# Designing a nanobody against LptB

How can a nanobody hold a surface where aromatic and aliphatic side chains lie beside acidic ones and exposed backbone? Covering nonpolar groups is generally favorable, but burying a polar group costs energy unless it finds a partner. This is the problem posed by a patch of helices and loops on LptB, the ATP-binding protein of the lipopolysaccharide export system in Pseudomonadota.

Target sequence: MTEAALETRHLAVSFGGVRATRDVSFSVAPKELVAIIGPNGAGKSTLLNLITGVLKPDSGQVLTAGKDITGWKPHHIVRAGIGRKFQVPSTFDDLSVRENIEVSVNGPGAARGGGMNVDTVLERVGLTAKADTLACNLSHGHRQWLEIGMVLALRPRVLLLDEPTAGMTPEETARTAEIARDVAQVCSVVAIEHDMSFVRALNCRTVVLHQGALLRDSDFQTISEDEEVRDIYLGRQT

Starting nanobody (VHH): QVQLQESGGGLVQAGGSLRLSCAASGSTFDINKMGWYRQAPGKQREFVAISATTLIKYAGSVKGRFTISRDNAKNTVYLQMNSLEPEDTAVYYCNVRTLFADYWGQGTQVTVSA

Predicted structure:
Amino acid sequence: MTEAALETRHLAVSFGGVRATRDVSFSVAPKELVAIIGPNGAGKSTLLNLITGVLKPDSGQVLTAGKDITGWKPHHIVRAGIGRKFQVPSTFDDLSVRENIEVSVNGPGAARGGGMNVDTVLERVGLTAKADTLACNLSHGHRQWLEIGMVLALRPRVLLLDEPTAGMTPEETARTAEIARDVAQVCSVVAIEHDMSFVRALNCRTVVLHQGALLRDSDFQTISEDEEVRDIYLGRQT
Amino acid sequence: QVQLQESGGGLVQAGGSLRLSCAASGSTFDINKMGWYRQAPGKQREFVAISATTLIKYAGSVKGRFTISRDNAKNTVYLQMNSLEPEDTAVYYCNVRTLFADYWGQGTQVTVSA
Repeated sequence: MTEAALETRHLAVSFGGVRATRDVSFSVAPKELVAIIGPNGAGKSTLLNLITGVLKPDSGQVLTAGKDITGWKPHHIVRAGIGRKFQVPSTFDDLSVRENIEVSVNGPGAARGGGMNVDTVLERVGLTAKADTLACNLSHGHRQWLEIGMVLALRPRVLLLDEPTAGMTPEETARTAEIARDVAQVCSVVAIEHDMSFVRALNCRTVVLHQGALLRDSDFQTISEDEEVRDIYLGRQT
Repeated sequence: QVQLQESGGGLVQAGGSLRLSCAASGSTFDINKMGWYRQAPGKQREFVAISATTLIKYAGSVKGRFTISRDNAKNTVYLQMNSLEPEDTAVYYCNVRTLFADYWGQGTQVTVSA
């Protein structure tokens, strides 16, 4: 029996009477790649904050590999195997790409038995050729890939990517989708996005949030043809 | 939250030594990097030294003269500054990074007289 790498059960939270998360239940299998989409204000950030312990839920549970991590502090959740790109602050600007990865491999939050091999991380995030470049000299897109690598170096069970393509070119977006698929071979990946070009490039199981609730959970093609999903994105704009 | 307390600055003659300290308190269990930066009047803040897990790195201008060290039990980082030159005159800032945020000290003045 394979336990879910990440599971929420009836997760809910309100702020001043506004139900920011309304009863969210879903699970992520080991080494599964999942996209979570929705317009701004759909509850994506709140859901990530509940999973990572930045926020405590009013009710419901968060589990990883069968362990109840509900309401744990963020550092305990990282040690339990849930890594989030934005839980590691920006890169160490005065260190090389390789040195940034080395710090993560040997740093707090790394899996028991140590982190991932540095050269393996560099290959998976497409930065081998930039290994000796200082982080401050990276392009925005390469810096985003380095940040992904720094979390991957911890050997997480689940890697949470919060809008990983923000500010990227179309070429960088396509490459980031390839990186996410490659990383999914070694851990579960949950990508939070509103950019449909990236989500189309991922072409994976797609979960739609709307007003704090799960609306859909299906393959991308089914989601892309769903009239209600299209209306939500168009109506958000109106 | 992390709070930083710097000490050890002051006035010293060229060729002399000072030892700076920076103690971190609060939520310090996930400190990833501790380091020192400095800012001379009218100049941008510049990197001096960092201690990040197993890595120690120095700015070229201080290498061989300055030594960074840590006491992890006290969550304290030190900067031993030897062979001080007037060009080392600056406000020295402690920087601490956790998994979640960067923190900066208030700074301590180091003045090196000729």

Every structure and outcome here is a computational prediction, untested by experiment. Residues are numbered sequentially along each chain, not by an antibody scheme. All substitutions are in the binder, and each variant is compared with the parent sequence, the best design so far.

## 1. L99P

Problem: What does L99P do in CDR3?

Solution: The variant underperforms in silico. Binder Leu99 rests against target Pro108, whereas the proline variant cannot be placed reliably. Proline restricts the backbone and lacks an amide hydrogen, so it may distort the loop.

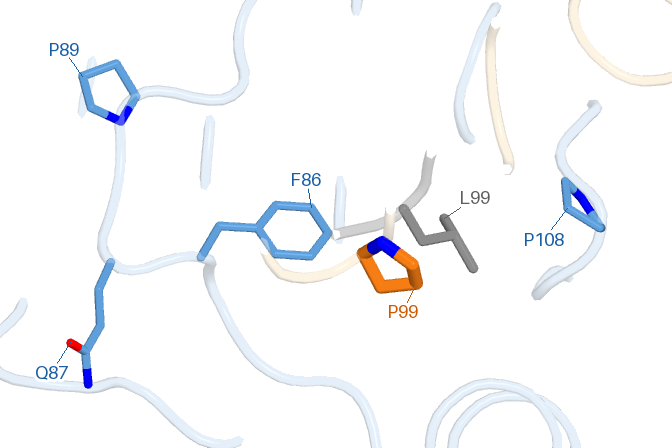
L99P near target Phe86, Pro89 and Pro108, with the old side chain gray, the new one orange and target residues blue. Here and below, any dashes link polar atoms that lie close in one sampled model; the text goes by what most predictions agree on, which may be fewer bonds.

## 2. I50V/L55M/K57R

Problem: How does CDR2 respond to the conservative substitutions I50V/L55M/K57R?

Solution: Together they are computed to be unfavorable. In the parent sequence, Ile50 touches target Leu95 and Leu55 touches target Glu99. Binder Lys57 lies against Leu95, forms a salt bridge with Glu99 and hydrogen-bonds to the backbone of target Asp94. The variant has no dependable binding geometry, and no single substitution can be blamed.

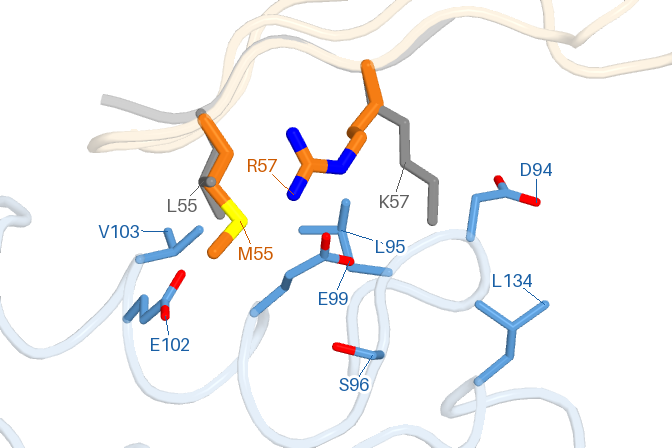
K57R and L55M overlaid on the parent's pose, near target Asp94, Leu95 and Glu99.

## 3. L55Y

Problem: Does L55Y, an aromatic substitution in CDR2, suit this site?

Solution: It is predicted to be harmful. Binder Leu55 sits against target Glu99, but with tyrosine the arrangement of the complex becomes uncertain. A broad, rigid ring may fit poorly where a branched chain lies.

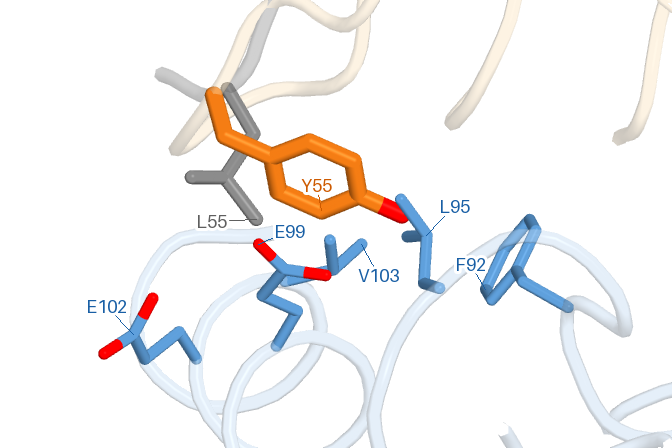
L55Y overlaid on the parent's pose, near target Leu95, Glu99 and Val103.

## 4. K57M

Problem: What happens when K57M removes a charge from CDR2?

Solution: The variant underperforms in silico and yields no trustworthy pose. Methionine approaches lysine in length but cannot replace its salt bridge to target Glu99 or donate a side-chain hydrogen bond to the Asp94 backbone. Those polar interactions probably help position the binder.

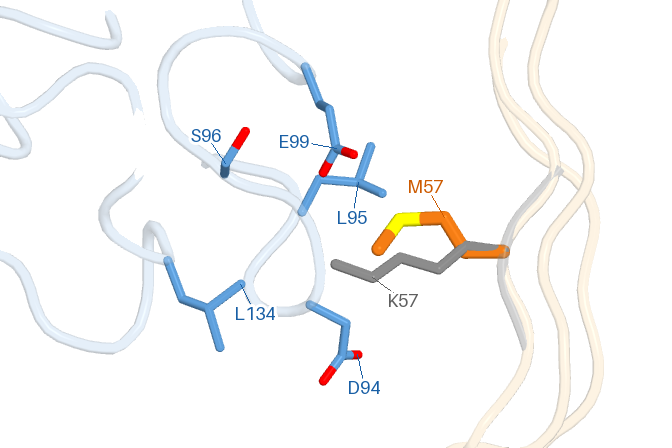
K57M overlaid on the parent's pose, near target Asp94, Leu95 and Glu99.

## 5. F100Y

Problem: What is the effect of adding a hydroxyl to CDR3 with F100Y?

Solution: F100Y is predicted to be helpful and joins the parent sequence. Like phenylalanine, Tyr100 lies against target Pro74 and His75, but it also hydrogen-bonds to their backbone and reaches Val78 and Phe86. These gains seem to outweigh the lost contact between binder Ile50 and target Leu95.

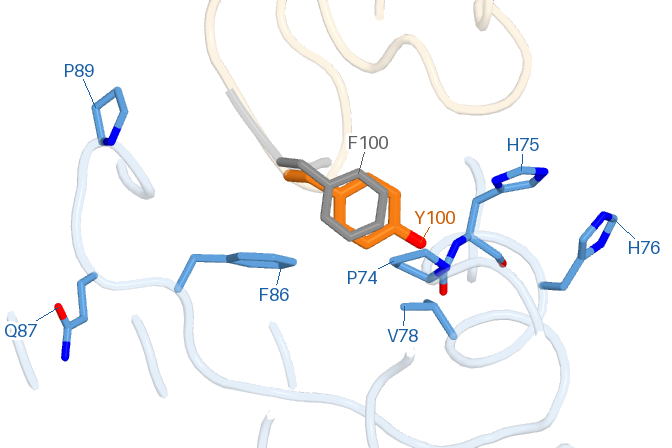
F100Y beside target Pro74, His75, Val78 and Phe86.

## 6. K33L

Problem: How does K33L, exchanging charge for hydrocarbon in CDR1, fare?

Solution: It outperforms the parent sequence by a wide margin in silico and is carried forward. Both side chains contact target Phe92, but leucine presumably covers the ring without the cost of burying a charge.

The neighbors adjust too. Binder Asn32 leaves target Pro108 and gains Val103, binder Tyr37 settles against target Asp94, and binder Thr54 hydrogen-bonds to target Asn106.

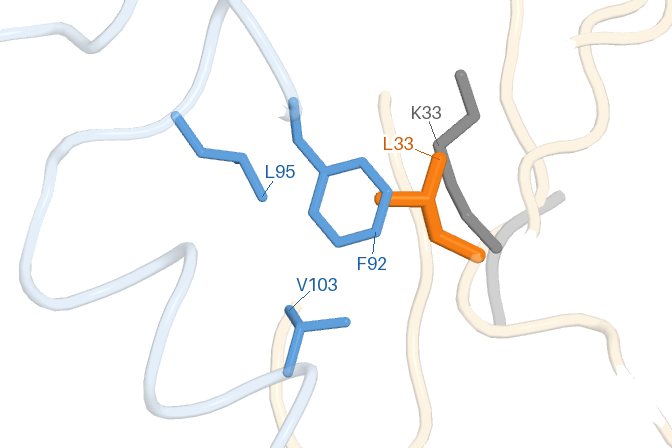
K33L beside target Phe92, Leu95 and Val103.

## 7. N32I

Problem: What does N32I do at the adjacent CDR1 position?

Solution: It is predicted to be harmless but no improvement, so the parent sequence stays. Isoleucine keeps asparagine's contacts with target Phe92 and Val103 and adds Pro108, while binder Asp30 gains a salt bridge to target Arg79. The contacts do not explain why these additions bring no benefit.

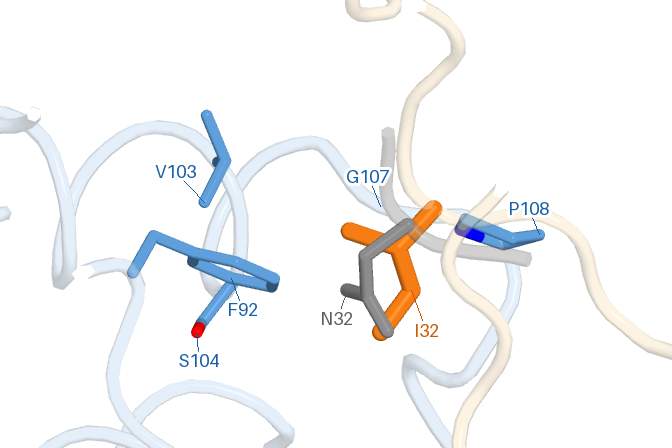
N32I beside target Phe92, Val103 and Pro108.

## 8. L55G

Problem: What follows when L55G removes a CDR2 side chain?

Solution: The computed effect is strongly unfavorable. Binder Leu55 now touches both target Leu95 and Glu99, and without it no convincing complex emerges. Glycine removes that packing and may loosen the loop. Since tyrosine also underperforms, the position seems to prefer a medium-sized aliphatic chain.

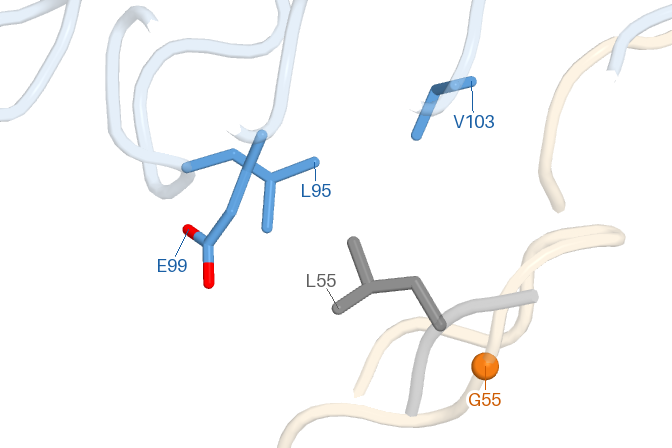
L55G near target Leu95, Glu99 and Val103.

## 9. K57R

Problem: How does K57R, which preserves the positive charge, fare alone?

Solution: It underperforms in silico. Arginine keeps the salt bridge to target Glu99 and touches Leu95, but loses lysine's hydrogen bond to the Asp94 backbone. Methionine cannot supply that bond either, which suggests that lysine's geometry matters and charge alone is insufficient.

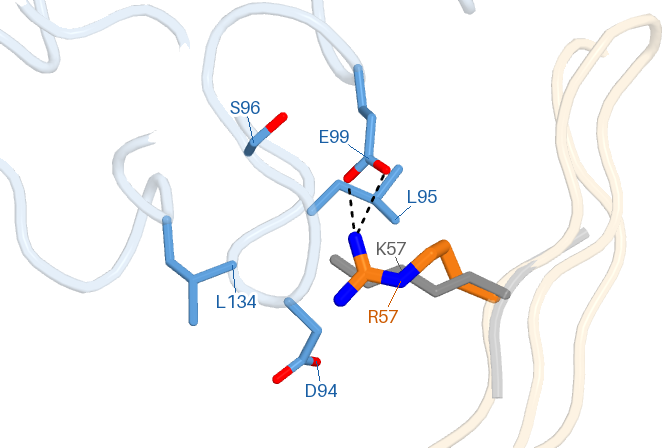
K57R beside target Asp94, Leu95 and Glu99.

## 10. N32F

Problem: What does an aromatic ring in CDR1, N32F, change?

Solution: The computed outcome is about level with the parent sequence, which is retained. Binder Phe32 keeps target Val103, gives up Phe92 and reaches Ser104, Gly107 and Pro108. The position appears to accommodate nonpolar bulk without rewarding it.

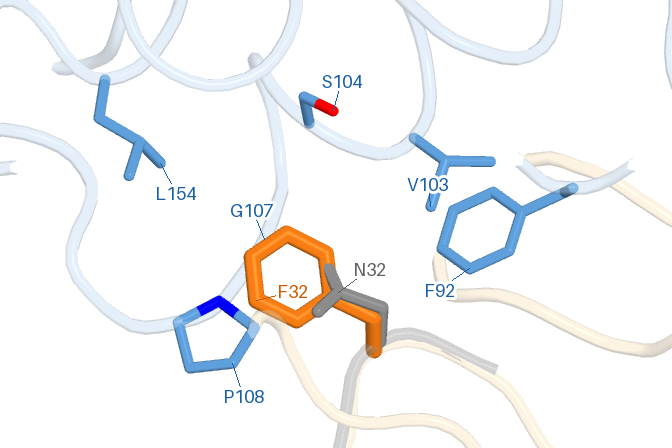
N32F beside target Phe92, Val103, Ser104, Gly107 and Pro108.

## 11. L33K/L99M/Y100F

Problem: How does L33K/L99M/Y100F, spanning CDR1 and CDR3, compare?

Solution: The combination is predicted to be very harmful. Binder Lys33 still meets target Phe92. Met99 trades target Leu154 for Val78, Pro108 and Gly109, and Phe100 adds target Pro74 to its Phe86 contact. Binder Asn32 shifts from Val103 back to Pro108, and Thr54 loses its hydrogen bond to target Asn106.

Those shifts reverse changes seen with K33L, making the returning lysine a likely cause, although this variant does not isolate it.

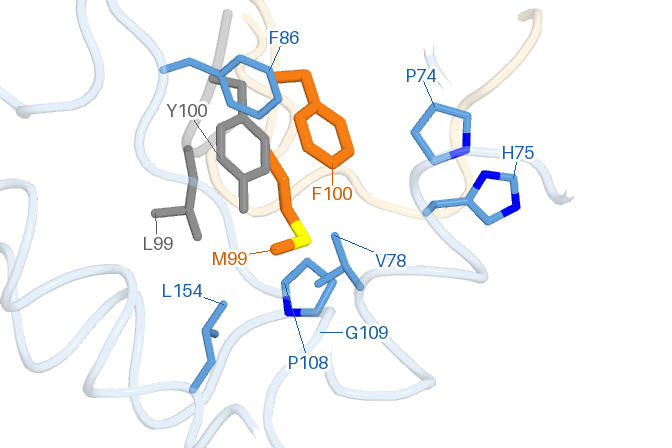
Y100F and L99M near target Pro74, Val78, Phe86, Pro108 and Gly109.

## 12. F29Y/T54R/Y100F

Problem: What comes of F29Y/T54R/Y100F, with a substitution in each CDR?

Solution: This variant outperforms in silico and becomes the parent sequence. Binder Tyr29 keeps phenylalanine's contact with target His75. Arg54 only grazes target Asn106, losing threonine's hydrogen bond.

By this stage, binder Tyr100 has lost its backbone hydrogen bonds and touches only target Phe86, whereas Phe100 meets Pro74, His75, Val78 and Phe86. Better seating of this ring may contribute, but credit cannot be divided among the substitutions.

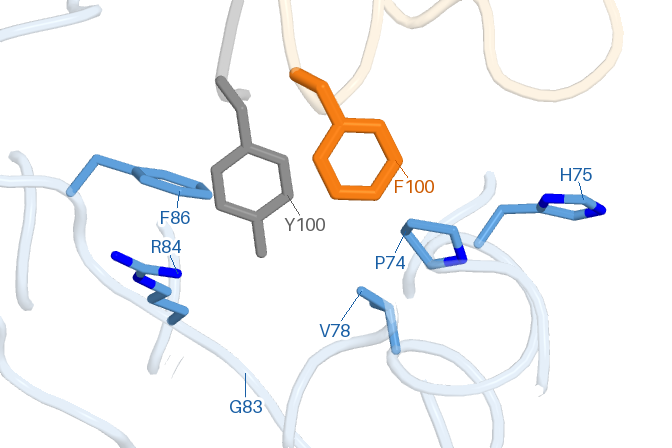
Y100F beside target Pro74, His75, Val78 and Phe86.

## 13. A52F

Problem: What does enlarging a small CDR2 residue with A52F do?

Solution: A52F is computed to be highly unfavorable. Phenylalanine contacts target Val103, as alanine does, but binder Asn32 loses its own contact there. A new salt bridge between binder Asp30 and target Arg79 does not compensate. The ring probably crowds a space sized for a methyl group.

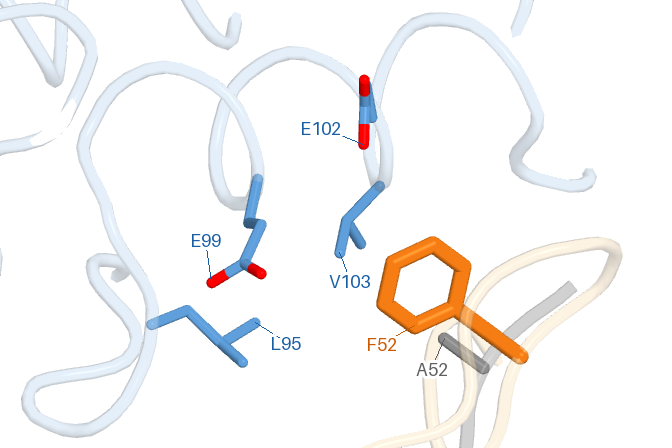
A52F beside target Leu95, Glu99, Glu102 and Val103.

## 14. L33E

Problem: How does L33E, a negative charge in CDR1, fare?

Solution: The variant falls far below the parent sequence in silico. Binder Leu33 covers target Phe92, while glutamate leaves the binder's placement unresolved. Lysine also does much worse than leucine here, suggesting that this nonpolar spot disfavors either charge.

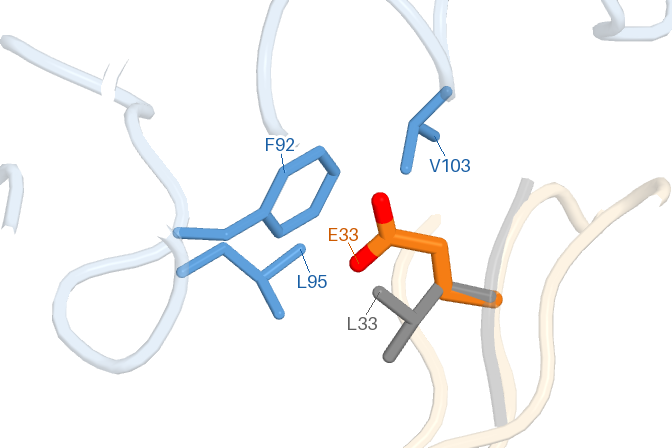
L33E overlaid on the parent's pose, near target Phe92, Leu95 and Val103.

## 15. N32I

Problem: What does N32I do in the current parent sequence?

Solution: It is again computed to be neutral and is not kept. Binder Asn32 now touches only target Val103, and isoleucine adds Phe92 and Pro108. As before, broader contact at this position brings no clear gain.

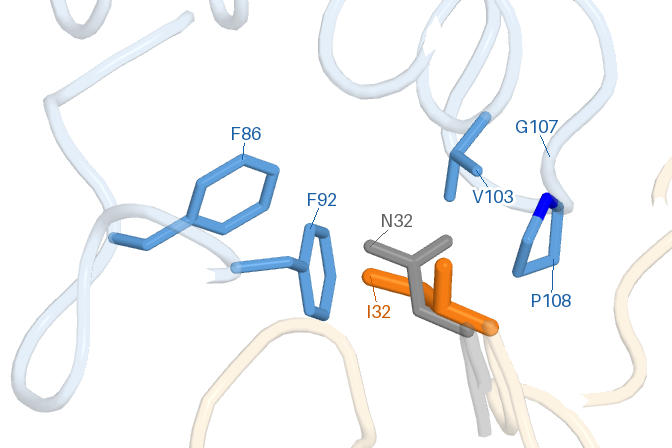
N32I beside target Phe92, Val103 and Pro108.

## The resulting design

The best design overall is variant 12, which carries F29Y/K33L/T54R relative to the start, with position 100 back to phenylalanine. It far outperforms the starting nanobody in silico, though confidence in its predicted interface is moderate.

Final sequence: QVQLQESGGGLVQAGGSLRLSCAASGSTYDINLMGWYRQAPGKQREFVAISATRLIKYAGSVKGRFTISRDNAKNTVYLQMNSLEPEDTAVYYCNVRTLFADYWGQGTQVTVSA

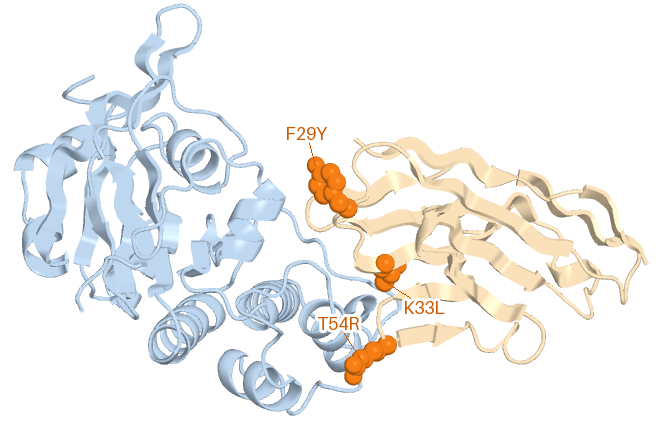
The final complex, with the target pale blue, the binder pale orange and side chains that differ from the start as orange spheres.

## What this target wants from a binder

The predictions favor a nonpolar side chain, leucine, at binder position 33 against target Phe92. In CDR2, they favor a small Ala52 against target Val103, an aliphatic Leu55 against Leu95 and Glu99, and Lys57 bridging Glu99 and the Asp94 backbone. An aromatic residue at binder position 100 suits target Pro74, His75, Val78 and Phe86, and the choice between tyrosine and phenylalanine may depend on the surrounding sequence.

Binder Tyr37 and Phe47 at target Asp94, and binder Arg97 at Thr91 and Phe92, also support the modelled interface but remain untested by substitution. Tyr29 and Arg54 are supported only in combination, and position 32 accepts asparagine, isoleucine or phenylalanine about equally.

The predictions argue against a charge at binder position 33, bulk at 52, glycine or tyrosine at 55, methionine or arginine at 57, and proline at 99.